# Substitutions in a minibinder against an HU family DNA-binding protein

A surface crowded with arginine and lysine poses a chemical problem: its charged side chains are flexible and well hydrated, and a binder must compensate for the water it displaces. The site considered here, on the HU family DNA-binding protein of Rhodospirillales bacterium TMPK1, presents such residues mostly on β-strands, alongside a few nonpolar ones.

Target sequence: MAAKKAAPAKAAKKAPAKAASKSSDKPTRVGPRHLAEGIVATYELSKKDALAIVTGVFEDVAKRLQKGEVIAISGFGRFVVRDRAARIGRNPQTGEAVKIPAKRTLRFTPAKPLKEAVMKKKK

Starting design, a helical minibinder of 65 residues: SRFIELAEELIEKYPSPFNRINFDFYKASGDKKYIAATIEDFYDEHYGIGEEEYEAAMEAYEAEQ

Modelled complex:
Amino acid sequence: MAAKKAAPAKAAKKAPAKAASKSSDKPTRVGPRHLAEGIVATYELSKKDALAIVTGVFEDVAKRLQKGEVIAISGFGRFVVRDRAARIGRNPQTGEAVKIPAKRTLRFTPAKPLKEAVMKKKK
Amino acid sequence: SRFIELAEELIEKYPSPFNRINFDFYKASGDKKYIAATIEDFYDEHYGIGEEEYEAAMEAYEAEQ
């Protein structure tokens, strides 16, 4: 009769180790769950509902930016999609015409009050 | 215009032969859109340099649209 096969060697897949960055001078990383905690405290919402609000807002922002819409948040700043036209420029060494391709970028411009608050120098 | 003045100040403060020749070319034809595109390309290539001047110029450009 068939011999009992050896117990299967189980190679446990090595779980990917998270890169440890806790010993560096990196700033604190804040995610949607941390932002939601402020909402819980302010509006007496469940953590689940607060998280859904935070993620839903950013998902809507992302969809609108993909459509080329501007996201302007008073006191915080603007997210703007910039479309740069393709154009003919000049090479400064040769004077020859050069094609400069079209380009699309996403840019964040902080509101002046926020920029000044972040740049404020401590004595 | 205020945008063109601010764009020129940016280019003078952070000299680039490419930006200078193309700024002058587009300024002569009045192509604010191409001047703005040139300033955007400059900022991308020199990330973080001239941010205040860049933001001031682009704010003026938007107000003039």
């Amino acid at each position: 009769m068939a011999a009992k096969k050896a117990a299967p060697a189980k190679a446990a897949k090595k779980a990917p180790a998270k890169a440890a960055s806790k010993s560096s001078d990196k700033p604190t990383r804040v995610g949607p769950r941390h932002l939601a905690e402020g909402i819980v405290a302010t509006y007496e919402l469940s953590k689940k509902d607060a998280l859904a609000i935070v993620t839903g807002v950013f998902e809507d922002v992302a969809k609108r930016l993909q459509k080329g819409e501007v996201i302007a948040i008073s006191g915080f700043g603007r997210f703007v999609v910039r479309d740069r036209a393709a154009r003919i420029g000049r090479n400064p060494q040769t004077g020859e015409a050069v094609k400069i391709p079209a380009k699309r970028t996403l840019r964040f411009t902080p509101a002046k009050p926020l920029k000044e608050a972040v740049m404020k120098k401590k004595k | 215009s205020r945008f063109i003045e601010l764009a020129e100040e940016l280019i003078e403060k952070y000299p680039s032969p490419f930006n200078r020749i193309n700024f002058d070319f587009y300024k002569a034809s009045g192509d604010k859109k191409y001047i703005a595109a040139t300033i955007e390309d400059f900022y991308d290539e020199h990330y973080g340099i001239g941010e205040e001047e860049y933001e001031a110029a682009m704010e003026a450009y938007e107000a003039e649209q």

All structures and binding effects are computed estimates that await experimental testing. Each variant is made from, and compared with, the incumbent, meaning the best design so far. Substitutions are always in the binder.

## 1. N22D

With N22D, the variant is predicted to bind less well than the incumbent. In helix 2, binder N22 rests against target G89 and hydrogen-bonds to the backbone of target R90. The variant yields no reliable model of the complex. Aspartate has a similar shape but adds a charge and lacks the amide hydrogen-bond donor, which probably suits this stretch of backbone poorly. N22 stays.

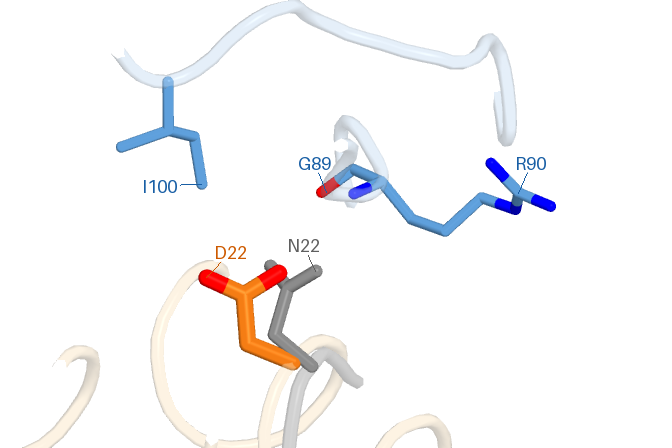
N22D overlaid on the incumbent's pose, with the old side chain in gray, the new one in orange, and target G89, R90 and I100 in blue. Here and below, any dashes link polar atoms that lie close in one sampled model; the text goes by what most predictions agree on, which may be fewer bonds.

## 2. F18Q, K33R, E40Q and Y54F

The predicted effect of F18Q, K33R, E40Q and Y54F on binding is negative. In the incumbent, F18 lies against target P92, V98 and I100, and K33 touches target A85. Binder E40 forms salt bridges with target R82 and R107, and binder Y54 hydrogen-bonds to the latter. The variant cannot be placed with confidence. Losing the ring at 18, the charge at 40 or the hydroxyl at 54 could each matter, but no substitution is isolated, and none is kept.

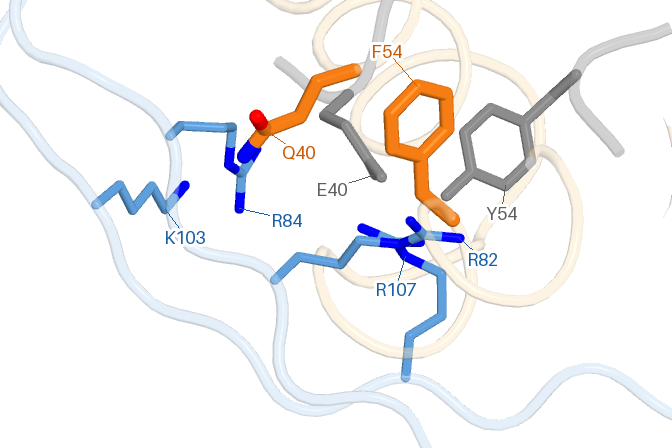
E40Q and Y54F overlaid on the incumbent's pose, with target R82, R84, K103 and R107.

## 3. K33Y

When introduced into this binder, K33Y is expected to impair binding. Binder K33, in helix 3, contacts only target A85, and the variant has no well-defined binding mode. A rigid ring may fit less easily than flexible lysine, although this small contact explains little. The starting design remains the incumbent.

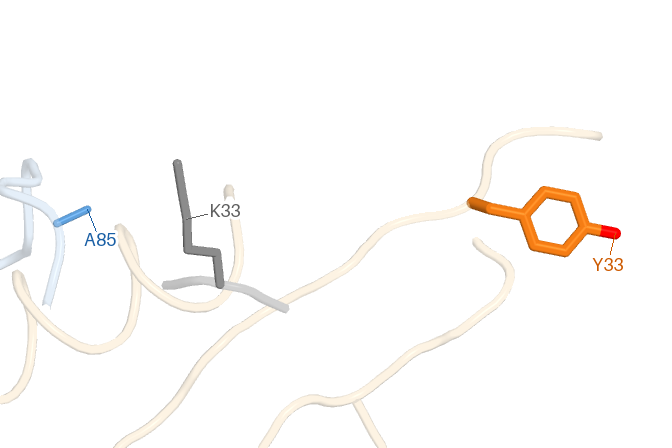
K33Y overlaid on the incumbent's pose beside target A85.

## 4. E40D

Grafting E40D onto the incumbent improves its modelled grip on the target. The shorter acid still lies against target R82 and R84 and pairs with R82, but the salt bridge to target R107 and a backbone hydrogen bond to R84 disappear. Elsewhere, binder E51 gains a salt bridge to target K115, while binder D44 loses its link to target K103. Aspartate may hold its charge in place with less flexibility to surrender, though the contacts alone show no clear advantage. E40D is carried forward.

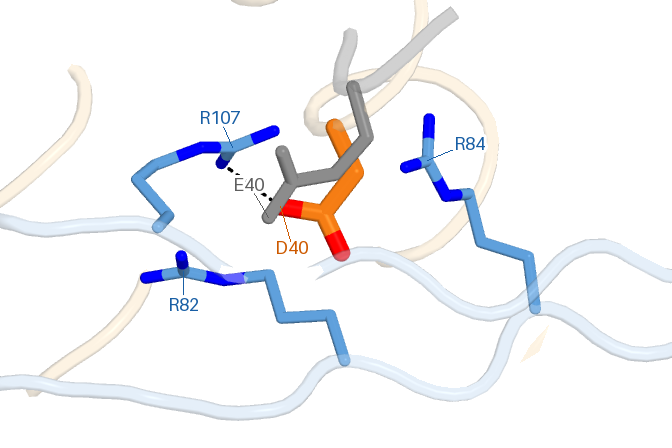
E40D with target R82, R84 and R107.

## 5. D40E and E52D

If D40E and E52D are made, the incumbent is predicted to be by far the better binder. Binder D40 pairs with target R82, whereas binder E52 has no persistent target contact, and the variant gives no dependable complex. Reversing the previous gain probably contributes, and aspartate may also destabilize helix 4 at position 52. Neither substitution is retained.

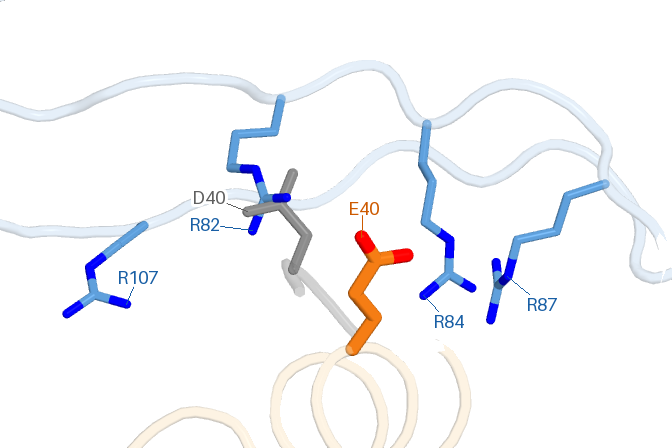
D40E with target R82, R84, R87 and R107.

## 6. F18L and E55A

The computed effect of F18L and E55A on binding is strongly negative. In the incumbent, F18 contacts target P92 and I100, and E55 forms a salt bridge with target R78. The variant's placement is uncertain. Leucine offers less nonpolar surface and alanine cannot form an ion pair, so either could be responsible. Both are discarded.

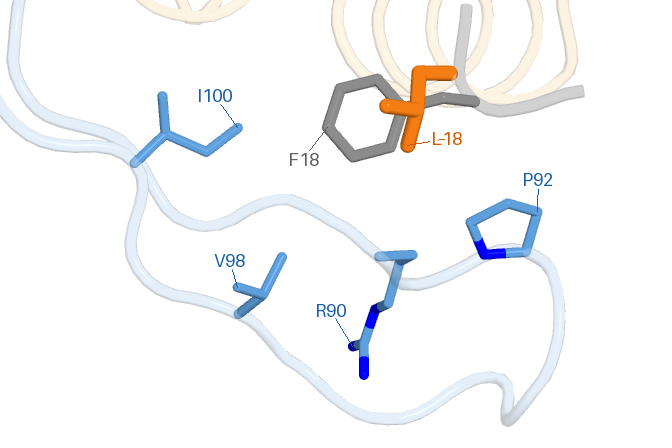
F18L overlaid on the incumbent's pose, with target R90, P92, V98 and I100.

## 7. Y54W

Introducing Y54W is predicted to impair binding severely. From helix 4, binder Y54 hydrogen-bonds to target R82 and R107, and with tryptophan no convincing bound arrangement emerges. The larger indole has no oxygen to accept hydrogen bonds from arginine, which plausibly explains the loss. Phenylalanine in variant 2 also lacks this oxygen. Y54 stays.

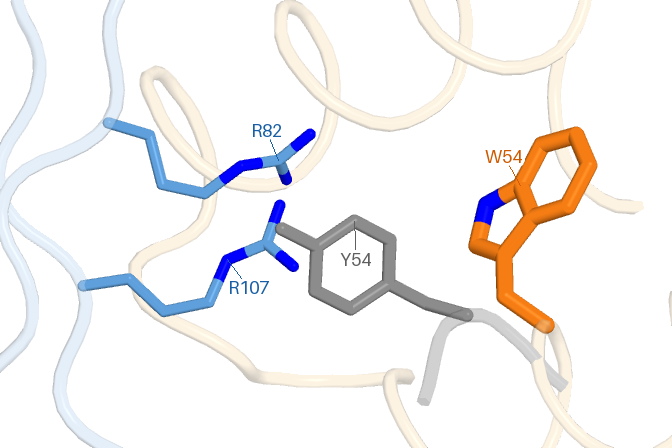
Y54W with target R82 and R107.

## 8. F25Q and E52K

Adding F25Q and E52K to the incumbent greatly loosens its predicted grip. Binder F25 only grazes target I88 and R90, binder E52 has no regular partner on the target, and the variant cannot be positioned reliably. Such sparse contacts do not explain so large a loss. The ring may support the binder's fold, or the new lysine may be repelled by the basic target. The pair is dropped.

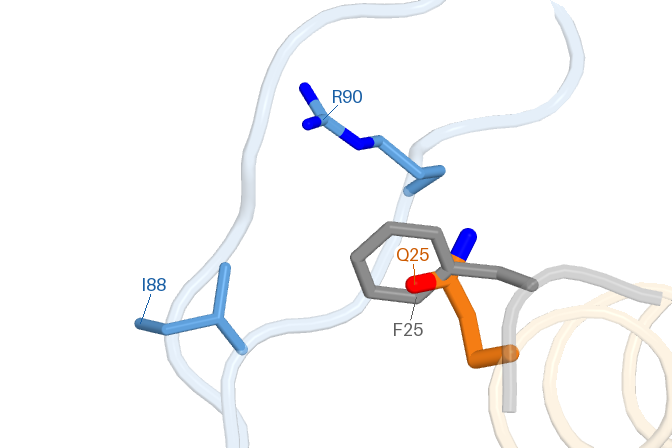
F25Q overlaid on the incumbent's pose, with target I88 and R90.

## 9. Y34Q and D41W

With Y34Q and D41W, the variant is expected to fall far behind the incumbent as a binder. In helix 3, binder Y34 leans on target R87, and binder D41 forms salt bridges with target R84 and R87. No trustworthy contacts can be assigned to the variant. Replacing that bridging carboxylate with a bulky neutral ring is a likely cause, but Y34Q may contribute. The incumbent is unchanged.

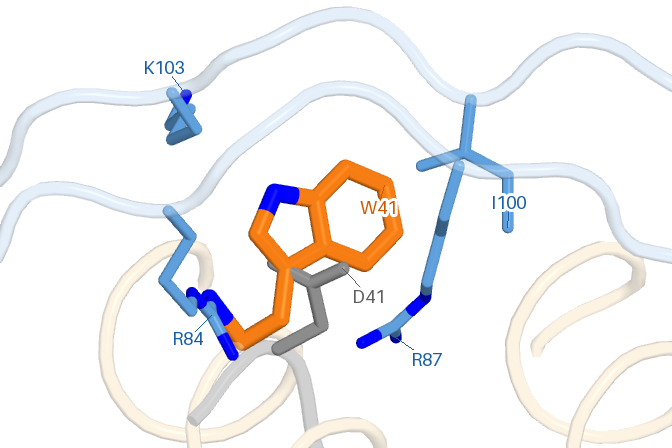
D41W with target R84, R87, I100 and K103.

## 10. I21A

The predicted effect of I21A on binding is positive. Binder I21, in helix 2, touches target R90 and P92, while alanine reaches only P92. Binder F25 now settles against R90, and binder K33 loses contact with target A85. The smaller side chain may make room for the phenylalanine to meet the arginine, and alanine also favors helix formation. I21A joins E40D in the incumbent.

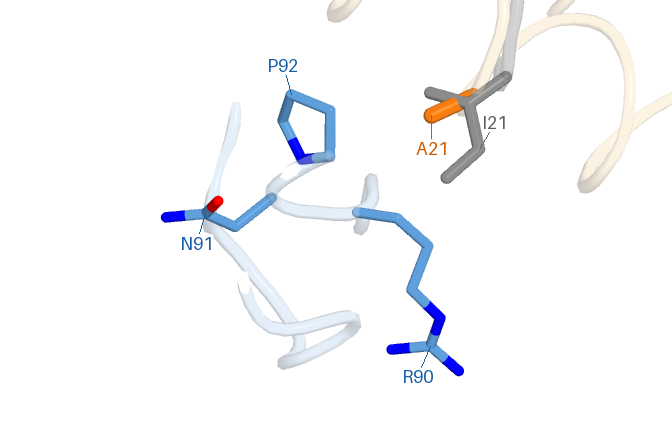
I21A with target R90, N91 and P92.

## 11. Y14F, S29K, Y34D and I49K

When introduced together, Y14F, S29K, Y34D and I49K are predicted to improve binding. Of these binder positions, only 34 consistently touches the target, lying against R87 before and after. Binder P17 loses contact with target P92, and binder E62 loses its salt bridge to target R82. An acid near target R87 may be electrostatically favorable, although D34 forms no salt bridge, and the other substitutions could act through the fold. Credit cannot be apportioned, and all four are carried forward.

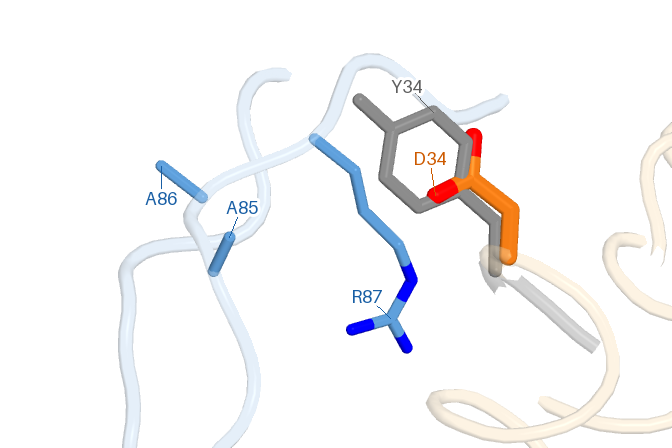
Y34D with target A85, A86 and R87.

## 12. A37L, D41L, D44R and Y54E

Grafting A37L, D41L, D44R and Y54E onto the incumbent sharply weakens its modelled grip. Binder A37 sits against target R84 and R87, with which binder D41 forms salt bridges. Binder D44 pairs with target R84 and R107 and hydrogen-bonds to target T105, while binder Y54 hydrogen-bonds to R107. The variant has no credible bound pose. Crowding, lost ion pairs and a positive charge facing arginines are all plausible causes that cannot be separated here. The set is rejected.

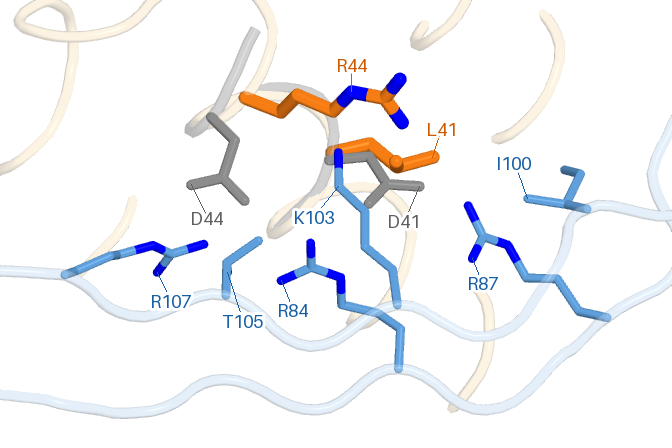
D44R and D41L overlaid on the incumbent's pose, with target R84, R87, I100, K103, T105 and R107.

## 13. Y43L

If Y43L is made, the incumbent is predicted to remain much the better binder. Binder Y43, in helix 3, lies against target R107, which leucine scarcely reaches. Binder F18 also loses target V98, and binder E55 its salt bridge to target R78. New contacts from binder P17, Y26 and D44 to target P92, R87 and K103, respectively, do not compensate. A broad aromatic face probably supports the arginine better than a branched aliphatic group does. Y43 stays.

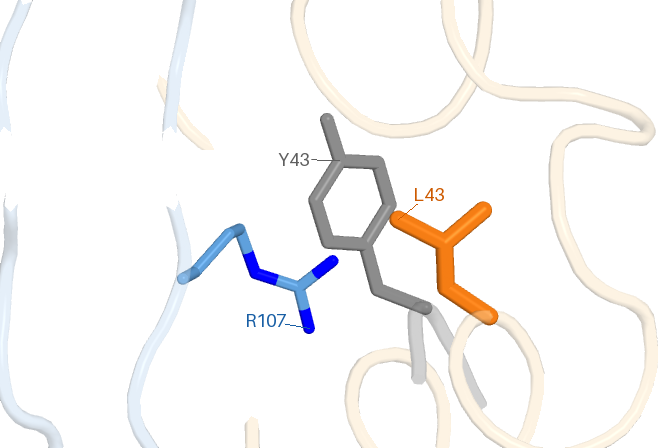
Y43L with target R107.

## 14. F3M and H46N

The computed effect of F3M and H46N on binding is negative. Neither binder position, in helices 1 and 3 respectively, maintains target contact before or after. Binder D40 loses its packing against target R82 and its backbone hydrogen bond to target R107, while binder P17 regains target P92 and binder Y26 gains a hydrogen bond to target R87. An indirect effect through the fold is possible, but the cause is unresolved. This variant is set aside.

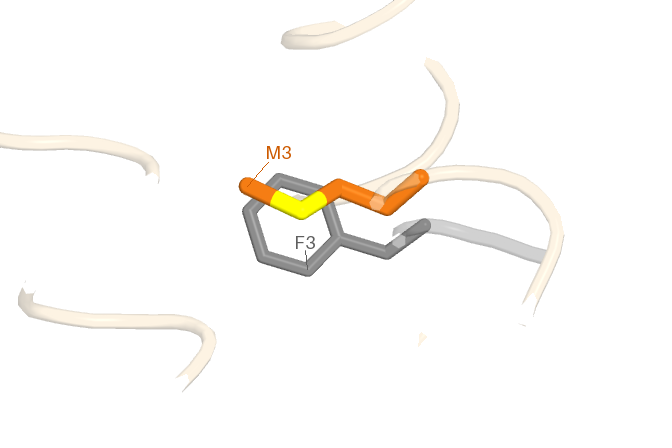
F3M, with no target residue near enough to be drawn.

## 15. F18R

Placed in this binder, F18R is expected to impair binding greatly. Binder F18 covers target P92, V98 and I100, whereas arginine retains only P92. The P17 and Y26 contacts gained in variant 14 appear again. A charged group is probably a poor partner for this nonpolar patch. The losses with glutamine and leucine, though both come with other substitutions, also fit a preference for a large aromatic side chain. F18 stays.

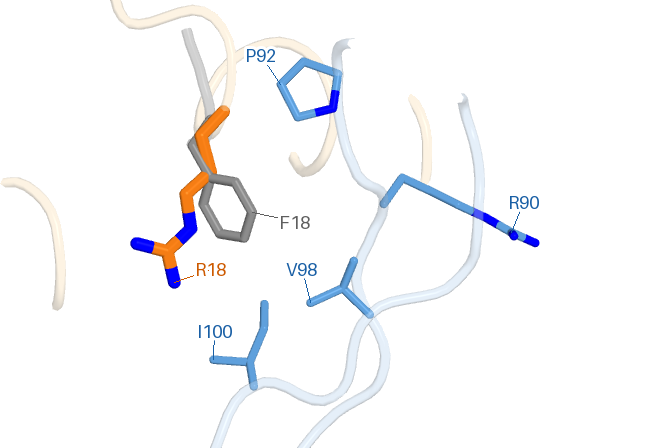
F18R with target R90, P92, V98 and I100.

## 16. D40S

Adding D40S to the incumbent loosens its predicted grip. In this incumbent, D40 forms salt bridges with target R82 and R107, whereas serine keeps only the packing against target R84. The backbone hydrogen bond to R107 passes from binder position 40 to Y43, binder Y54 loses its hydrogen bond to that arginine, and the P17 and Y26 gains recur. Together with variant 4, this suggests that both charge and short reach matter here. D40 is retained.

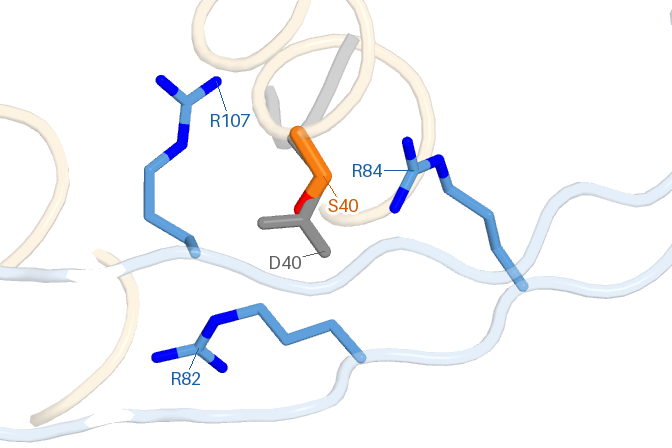
D40S with target R82, R84 and R107.

## 17. N22L

With N22L, the variant is predicted to bind far less well than the incumbent. Binder N22 still contacts target G89 and the backbone of target R90, and the leucine variant finds no dependable placement. Leucine is similar in size, but its side chain cannot hydrogen-bond. Since aspartate also fares poorly, a neutral hydrogen-bond donor appears to be what matters. N22 stays.

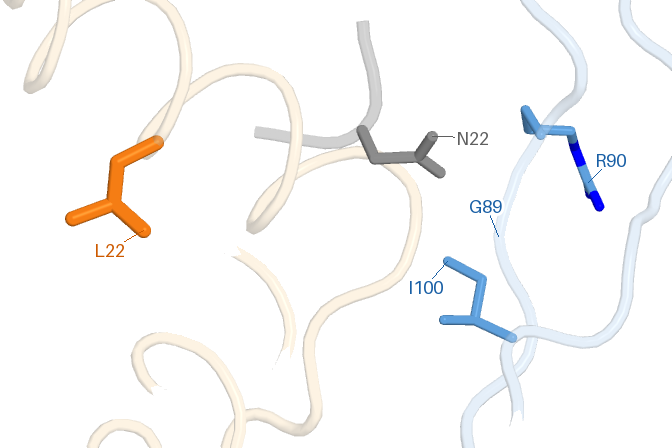
N22L overlaid on the incumbent's pose, with target G89, R90 and I100.

## 18. F42L and H46N

The predicted effect of F42L and H46N on binding is positive. Both positions lie in binder helix 3, without sustained target contact before or after. Binder P17 regains target P92, binder Y26 hydrogen-bonds to target R87, and binder D40 loses packing against target R82 while keeping the salt bridge. These shifts also occur in variant 14, so they do not explain the gain. That variant shares H46N, which hints at a role for its accompanying substitution, but neither F42L nor H46N is tested alone. Both are kept.

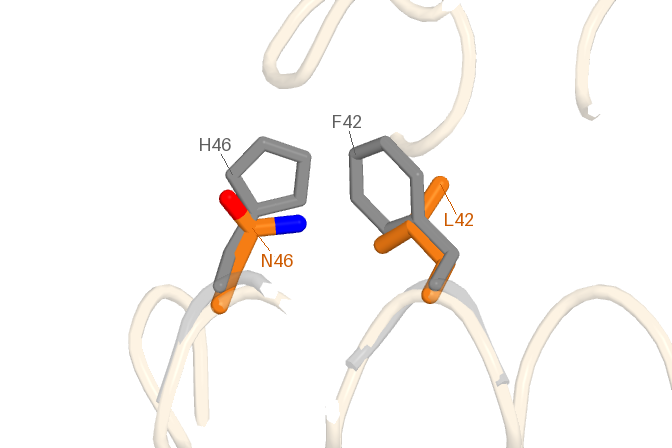
F42L and H46N, with no target residue near enough to be drawn.

## The final design and what the target favors

Variant 18 is the best design overall and is predicted to bind far better than the starting design, with a confidently modelled interface. It carries Y14F, I21A, S29K, Y34D, E40D, F42L, H46N and I49K.

Final sequence: SRFIELAEELIEKFPSPFNRANFDFYKAKGDKKDIAATIDDLYDENYGKGEEEYEAAMEAYEAEQ

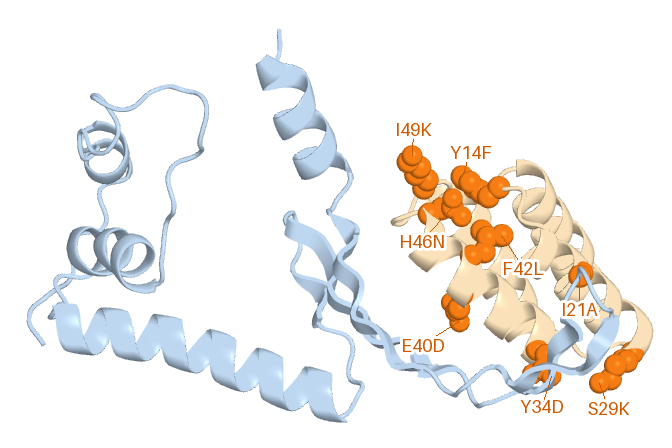
The final complex, with the target in pale blue, the binder in pale orange, and side chains that differ from the start as orange spheres.

The predictions favor an acidic face on binder helix 3, where D40, D41 and D44 engage target R82, R84, R87 and R107, with aspartate preferred to glutamate or serine at position 40. Binder E51 and E55 extend the modelled charge pairing to target K115 and R78. Around target R107, the predictions favor an aromatic face at binder position 43 and a tyrosine hydroxyl at 54.

On binder helix 2, they favor phenylalanine at 18 against target V98 and I100, a small residue at 21 beside target P92, and asparagine at 22 for the target backbone, with binder F25 and Y26 lying against target R90 and R87. They argue against charge at 18, losing the amide at 22, leucine at 43 and tryptophan at 54, and, partly on the evidence of combined substitutions, against neutralizing or reversing the acids of helix 3.